# Editing a nanobody against an XRE family transcriptional regulator

Target, an XRE family transcriptional regulator (possibly one domain of it): MDSASELRERVKTMRRSAMAAALRNINLHVFKSKASAKQLSEYVADRLEVEPIEVRLWLIGEGVPESHVAGLLAVLNENSVWARHQLLPSERLAKAYEEDLYA

Starting nanobody: QVQLQESGGGLVQAGGSLRLSCAASRSLDDLLATNWYRQPPGMQRELVATIKINGDINYADSVKGRFTISRDRARNTVYLQMNSLKPEDTGVYYCNALILDDRTLGLGAYWGQGTQVTVSS

Folding the sequences together gives this model.
Amino acid sequence: MDSASELRERVKTMRRSAMAAALRNINLHVFKSKASAKQLSEYVADRLEVEPIEVRLWLIGEGVPESHVAGLLAVLNENSVWARHQLLPSERLAKAYEEDLYA
Amino acid sequence: QVQLQESGGGLVQAGGSLRLSCAASRSLDDLLATNWYRQPPGMQRELVATIKINGDINYADSVKGRFTISRDRARNTVYLQMNSLKPEDTGVYYCNALILDDRTLGLGAYWGQGTQVTVSS
Repeated sequence: MDSASELRERVKTMRRSAMAAALRNINLHVFKSKASAKQLSEYVADRLEVEPIEVRLWLIGEGVPESHVAGLLAVLNENSVWARHQLLPSERLAKAYEEDLYA
Repeated sequence: QVQLQESGGGLVQAGGSLRLSCAASRSLDDLLATNWYRQPPGMQRELVATIKINGDINYADSVKGRFTISRDRARNTVYLQMNSLKPEDTGVYYCNALILDDRTLGLGAYWGQGTQVTVSS
């Protein structure tokens, strides 16, 4: 088992899941859970000054890019309390979350 | 939800060419990515090529320079042009599409039924 490669893939999965959770949070607080994926990507894209397609592609890539994490946090924190590590978990944090739950 | 139909497979001599087609039942603009996979006899399915909605393309190292993925938005069809075919390219080729679910914001993967490619020496 190549544990370094496996951990890197887990981190990417966690970051994709965090991006989806961020969009669900925005949907809840801004749109009362009524927005489509298209509307959510357009809203976030407008706020972050990126194309809506790029926001959707973050969900199949590695989550929010580091260059946009501060902007996304600002959007989320209008109605919630989010920290950087919830969007961009580190390899160490990813390992701790999975292993410590089963100790 | 999407239906995918692959076509264009067959028997071809080594060094030959084939073009595979993947017809989608909805606009390609709804597909975040379209992938070609292949499953060689007795082996696991492996990724061959990807085209993302923004036009970004990636290939497996084993096919770079020989295979080309492309799309025709008017026909809702993604293609795989396979040149300089080798016996090692033999397998069932599958089209796969990734779509974002509006309710869950989860990623759904949809598969075609596959098309056989056989490369004889």

The site is mostly helical. On the target, Ala20, Leu23, Arg24 and Asn27 form one part, and the loop residue Ser36 leads into another with Ala37, Lys38 and Leu40. A further helical stretch supplies Ile53, Glu54, Arg56, Leu57, Leu59 and Ile60. Residues are numbered sequentially along each chain, without an antibody numbering scheme.

All structures and effects on binding described here come from computation, not from measurement. Each trial edits the best design so far, called the template, and is judged against it.

## Trial 1

What does L32I, in the binder's CDR1, do to the interface?

Result: The modelled interface is essentially unchanged. Leu32 rests against the target's Arg56 and Ile60, and isoleucine keeps both while also reaching Leu57. Either hydrophobic isomer seems to suit this surface, and the added contact brings no clear benefit. The template keeps Leu32.

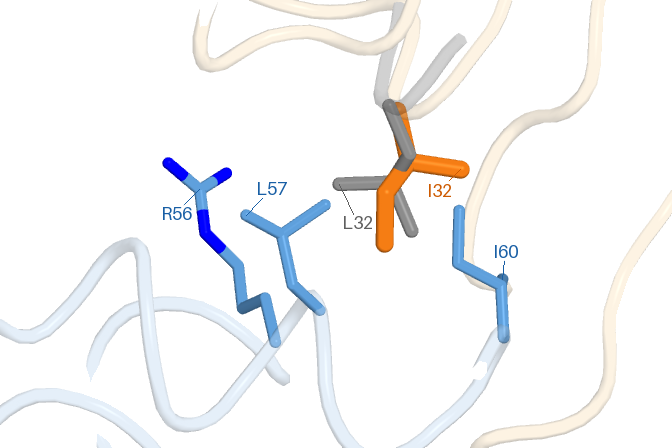
L32I is shown with the old side chain in gray, the new one in orange and the target's Arg56, Leu57 and Ile60 in blue. Dashes in these pictures mark polar contacts in a single prediction; some don't hold up in repeat predictions, and the text doesn't count them.

## Trial 2

How does the design respond to L31F, one position earlier in CDR1?

Result: The edit makes no real difference to the modelled interface. Neither leucine nor the larger phenylalanine makes lasting contact with the target, so the ring probably has nothing there to bury itself against. Leu31 stays.

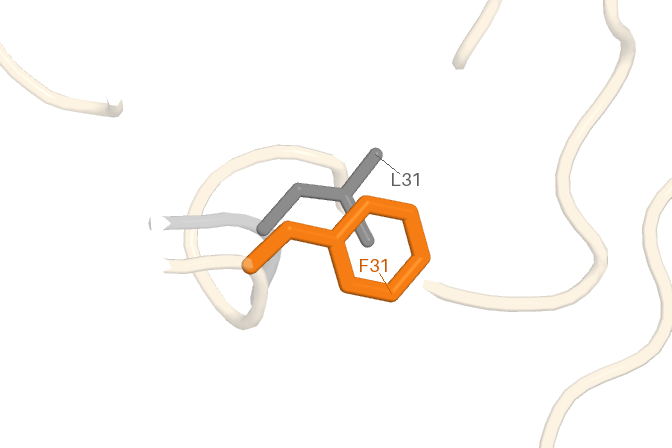
L31F is shown with no target residue near enough to be drawn.

## Trial 3

What happens when D102F replaces an acidic CDR3 residue with an aromatic one?

Result: The modelled interface deteriorates sharply. Asp102 lies against the target's Ser36 and hydrogen-bonds to the backbone of Ala37, whereas the variant cannot be placed on the target with confidence. A carboxylate is well suited to accepting hydrogen bonds from backbone NH groups near the start of a helix. Phenylalanine cannot do this and is much bulkier, and either may explain the loss. Asp102 is retained.

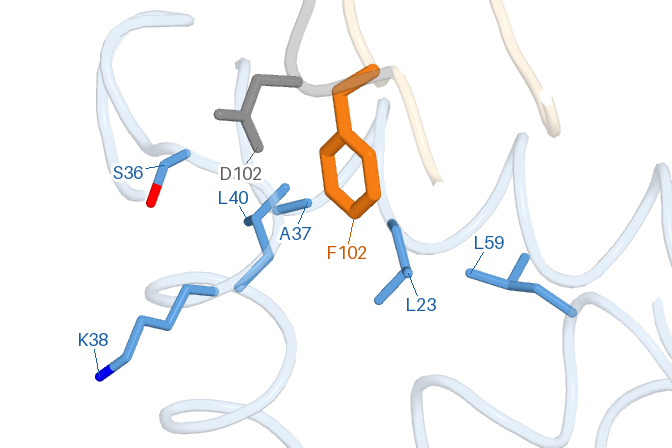
D102F is laid onto the template's pose, near the target's Ser36, Ala37 and Lys38.

## Trial 4

What is the effect of L100M, also in CDR3?

Result: The modelled interface holds steady. Methionine touches the target's Ala37 and Leu59 just as leucine does, and the binder's Leu107 gains contact with Leu59. This nonpolar patch appears to accept a branched or a flexible side chain of similar size. The template keeps Leu100.

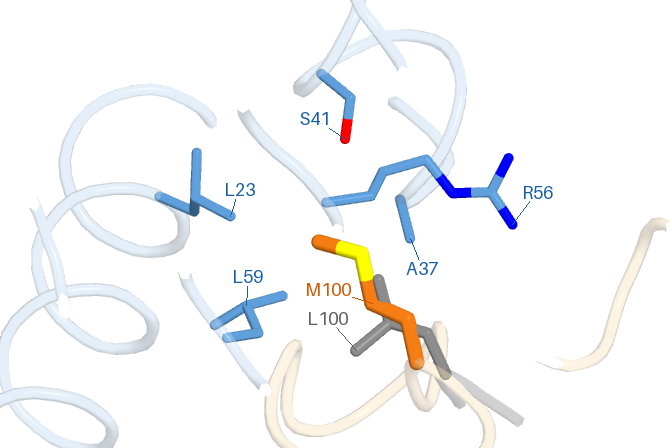
L100M is shown with target residues including Ala37, Arg56 and Leu59.

## Trial 5

How does the design fare with a positive charge in CDR1, introduced by L32R?

Result: There is a large deterioration in the modelled interface. Leucine's contacts with the target's Arg56 and Ile60 give way to a complex with no reliable predicted arrangement. Arginine would bring a positive charge close to Arg56 and a polar group up to Ile60. Since isoleucine is tolerated here, the position probably needs nonpolar character more than an exact shape. Leu32 stays.

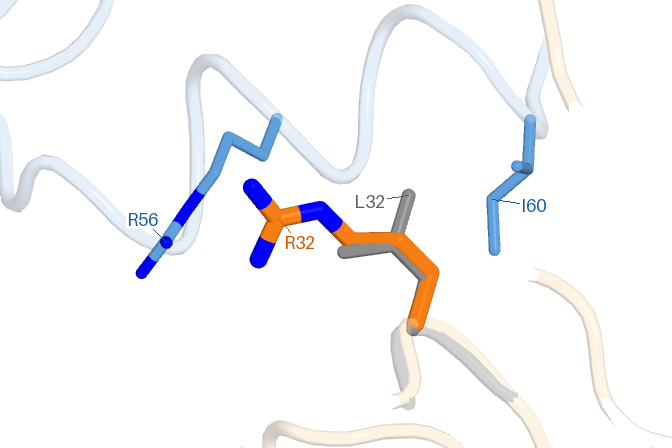
L32R is superimposed on the template's pose beside the target's Arg56 and Ile60.

## Trial 6

What follows when G106E gives a CDR3 glycine an acidic side chain?

Result: The modelled interface improves. Gly106 has no persistent contact with the target, and glutamate only grazes Arg24. Elsewhere, the binder's Asp102 gains a backbone-to-backbone hydrogen bond with the target's Ala37 and a hydrogen bond to the backbone of Lys38.

Attraction to the positive Arg24 may help, but the contact is too faint to call a salt bridge. Replacing a flexible glycine may also settle the loop in a shape that seats Asp102 better. G106E joins the template.

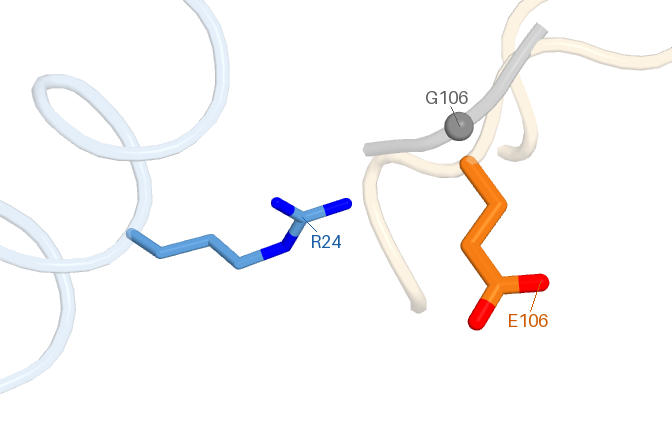
G106E is shown next to the target's Arg24.

## Trial 7

What does shortening a CDR3 side chain with L105A do?

Result: The modelled interface deteriorates. Leu105 nestles among the target's Leu23, Arg24, Ala37 and Leu40, while alanine merely brushes Ala20, Leu23 and Leu40. The binder's Asp102 also loses its hydrogen bond to the target's Lys38 backbone, and a contact gained between the binder's Lys52 and the target's Ile60 does not compensate. A methyl group is probably too small for this largely hydrophobic pocket. The edit is dropped.

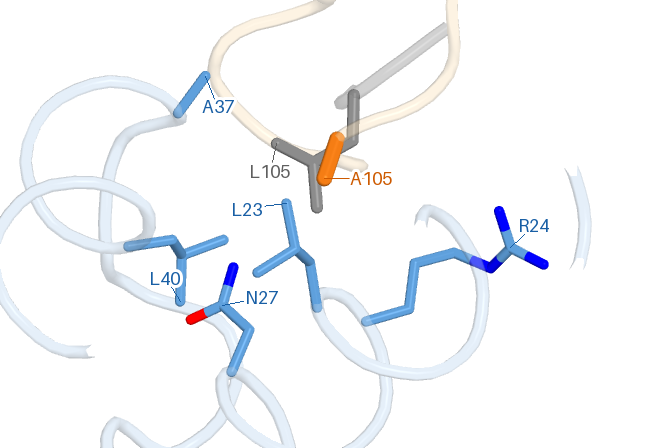
L105A is shown among the target's Leu23, Arg24, Asn27, Ala37 and Leu40.

## Trial 8

Turning to CDR2, what comes of N54I?

Result: The modelled interface deteriorates greatly. Asn54 sits against the target's Leu57, so a hydrophobic replacement might seem a natural match, yet the variant has no dependable predicted binding position. The contacts do not explain this. One possibility is that asparagine supports a CDR2 turn that isoleucine, branched close to the backbone, cannot adopt. Asn54 is kept.

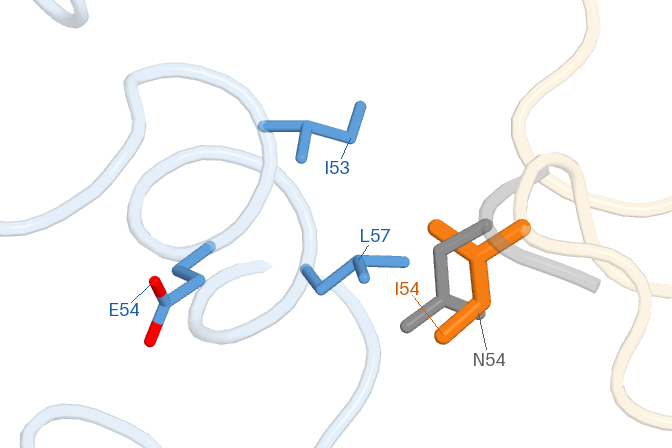
N54I is shown near the target's Ile53, Glu54 and Leu57.

## Trial 9

How does K52N, a shorter and uncharged residue in CDR2, compare with the template?

Result: The edit leaves the modelled interface much worse. Lys52 lies against the target's Leu57, whereas asparagine makes only glancing contact with Leu57 and Ile60. In CDR3, Asp102 again loses its hydrogen bond to the target's Lys38 backbone. Lysine's long hydrocarbon stem can cover a nonpolar surface that a short amide probably cannot, although the lost charge may matter too. Lys52 stays.

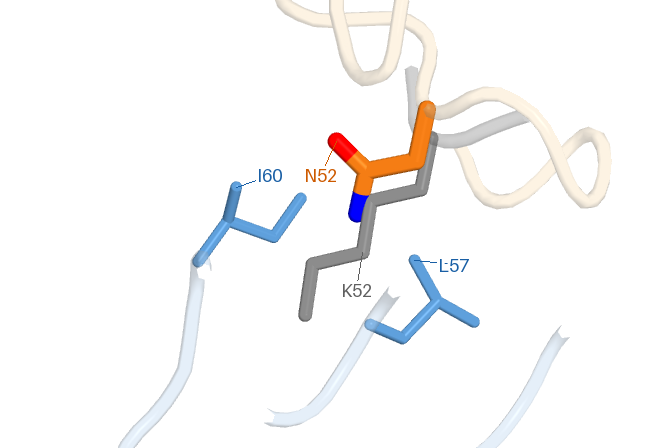
K52N is shown with the target's Leu57 and Ile60.

## Trial 10

What is the outcome of L98A, near the start of CDR3?

Result: A deterioration shows in the modelled interface. In the current template, Leu98 leans on the target's Ile60, and alanine has no stable contact with the target. The hydrogen bond from the binder's Asp102 to the target's Lys38 backbone disappears as well. Leucine may therefore both cover Ile60 and brace the rest of CDR3. It is retained.

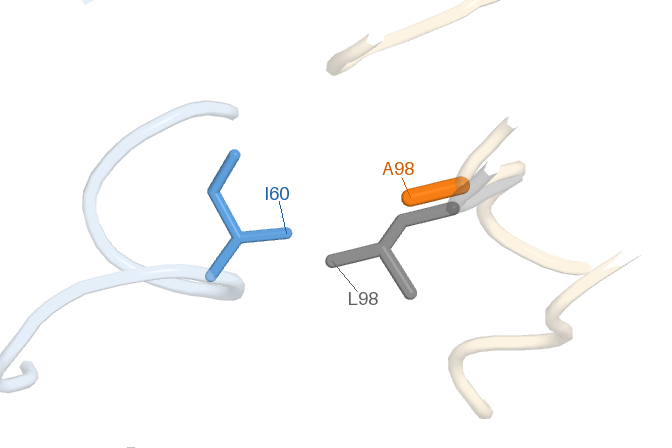
L98A is shown beside the target's Ile60.

## Trial 11

What happens with a small side chain in CDR2, as in N54A?

Result: The modelled interface deteriorates severely. Asn54 contacts the target's Leu57, but the alanine variant yields no trustworthy placement. With alanine and isoleucine both faring badly, excess bulk cannot be the whole explanation. Asparagine's polar amide or its backbone preferences may hold CDR2 in shape, though no hydrogen bond from it to the target is seen. The template keeps Asn54.

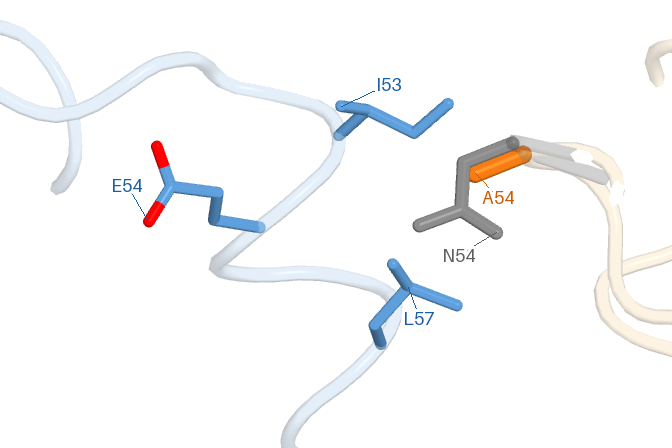
N54A is shown near the target's Ile53, Glu54 and Leu57.

## Trial 12

What does removing a methyl group from CDR3 with T104S change?

Result: The modelled interface stays about level. Thr104 only skims the target's Arg24 in this template, while serine hydrogen-bonds to it through the binder's backbone. Threonine makes that same bond in the starting design, so it is not special to serine, and the methyl group seems to matter little. Thr104 stays.

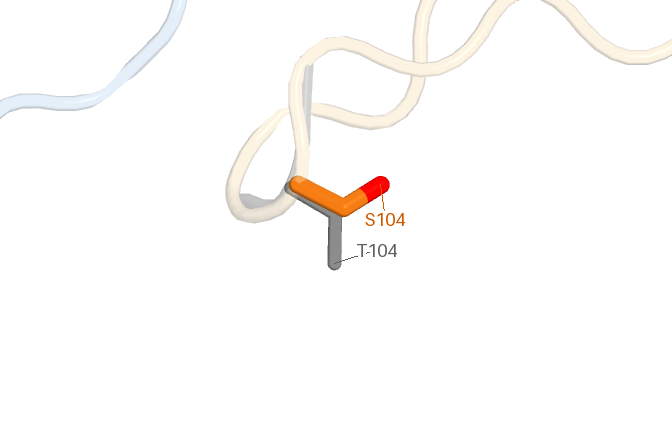
T104S is shown with no target residue close enough to appear.

## Trial 13

How does the design respond when L105I moves the branch point of a CDR3 side chain?

Result: The modelled interface improves. Isoleucine keeps leucine's contacts with the target's Leu23, Arg24, Ala37 and Leu40, and its backbone adds a hydrogen bond to Arg24. It preserves the hydrophobic bulk that alanine lacks, and its earlier branch may orient the main chain toward the arginine. L105I is carried forward alongside G106E.

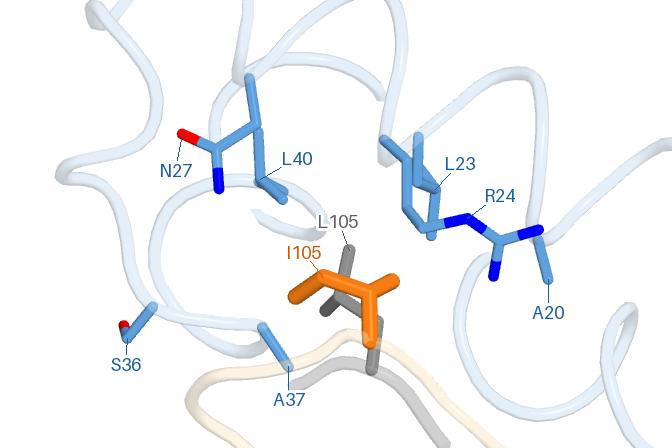
L105I is shown with target residues including Leu23, Arg24, Ala37 and Leu40.

## Trial 14

What is the effect of trimming a CDR3 side chain with L107V?

Result: This edit improves the modelled interface. Leucine and valine both rest on the target's Ile60, and no other contact changes, so the contacts do not account for the gain. The more compact valine may fit more comfortably or restrain the loop. L107V enters the template.

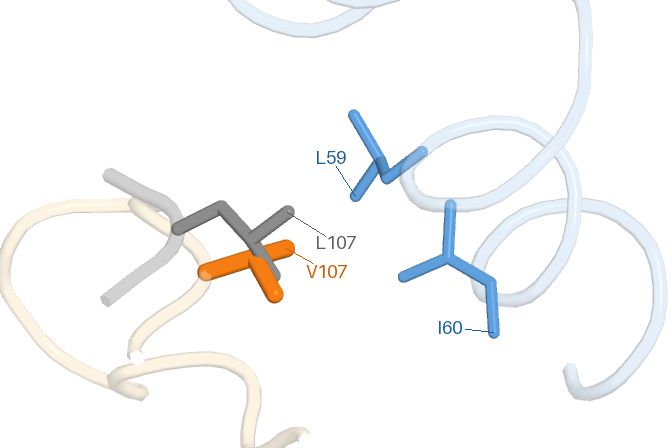
L107V is shown beside the target's Leu59 and Ile60.

## Trial 15

What does a similar trim, I53V, do in the binder's CDR2?

Result: The modelled interface neither improves nor deteriorates appreciably. The binder's Ile53 meets the target's Ile53 and Leu57, and valine reaches both despite being a carbon smaller. That carbon appears dispensable on this hydrophobic patch. The template keeps its isoleucine.

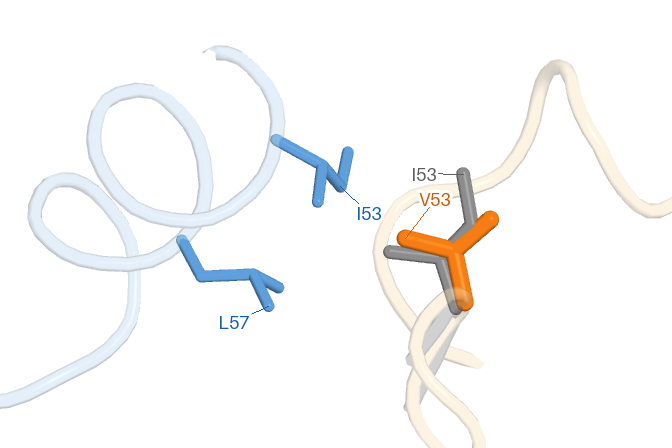
The binder's I53V edit is shown against the target's Ile53 and Leu57.

## Trial 16

How does the unbranched side chain of I53M fare at the same binder position?

Result: The modelled interface comes out much the same. Methionine keeps isoleucine's contact with the target's Ile53 but not with Leu57, and the binder's Lys52 loses contact with Leu57 too. Why these losses cost so little is unclear, but the position seems tolerant of different nonpolar shapes. The edit is not adopted.

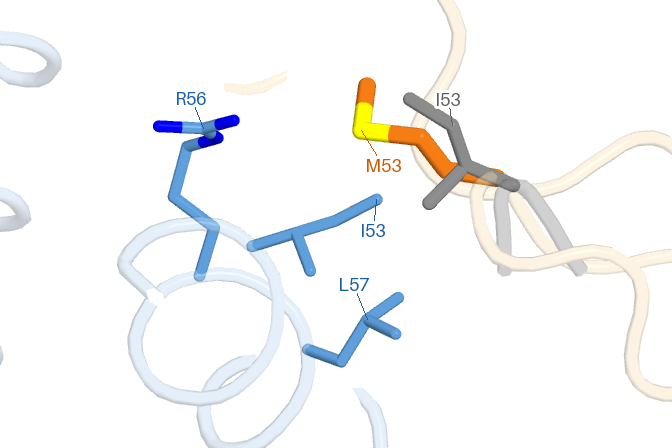
The binder's I53M edit is shown with the target's Ile53, Arg56 and Leu57.

## The final design

The best design carries L105I/G106E/L107V, all in CDR3. Its modelled interface is confidently predicted and greatly improved over that of the starting nanobody.

Final sequence: QVQLQESGGGLVQAGGSLRLSCAASRSLDDLLATNWYRQPPGMQRELVATIKINGDINYADSVKGRFTISRDRARNTVYLQMNSLKPEDTGVYYCNALILDDRTIEVGAYWGQGTQVTVSS

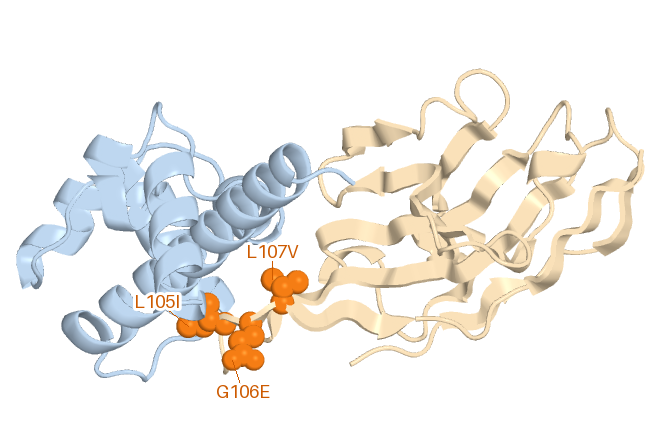
The whole final complex is shown with the target in pale blue, the binder in pale orange and the side chains changed by L105I/G106E/L107V as orange spheres.

## What this target wants from a binder

The predictions favor a CDR3 that combines hydrophobic packing with hydrogen bonds involving backbone. The binder's Asp102 engages the target's Ala37 and Lys38 backbone. Binder position 105 fills the pocket of the target's Leu23, Arg24, Ala37 and Leu40, with isoleucine preferred to leucine. The backbones of the binder's Thr104 and Ile105 bond to the target's Arg24, and glutamate does better than glycine at binder position 106, perhaps indirectly.

Along the target's stretch from Ile53 to Ile60, the models mostly favor medium-sized nonpolar side chains on the binder: leucine or isoleucine at 32, isoleucine, valine or methionine at 53, leucine at 98, leucine or methionine at 100, and valine at 107. The binder's Lys52 and Asn54, both against the target's Leu57, are polar exceptions worth keeping.

The predictions argue most strongly against arginine at binder position 32, asparagine at 52, alanine or isoleucine at 54, and phenylalanine at 102. They also disfavor shrinking the binder's hydrophobic side chains at 98 and 105 to alanine.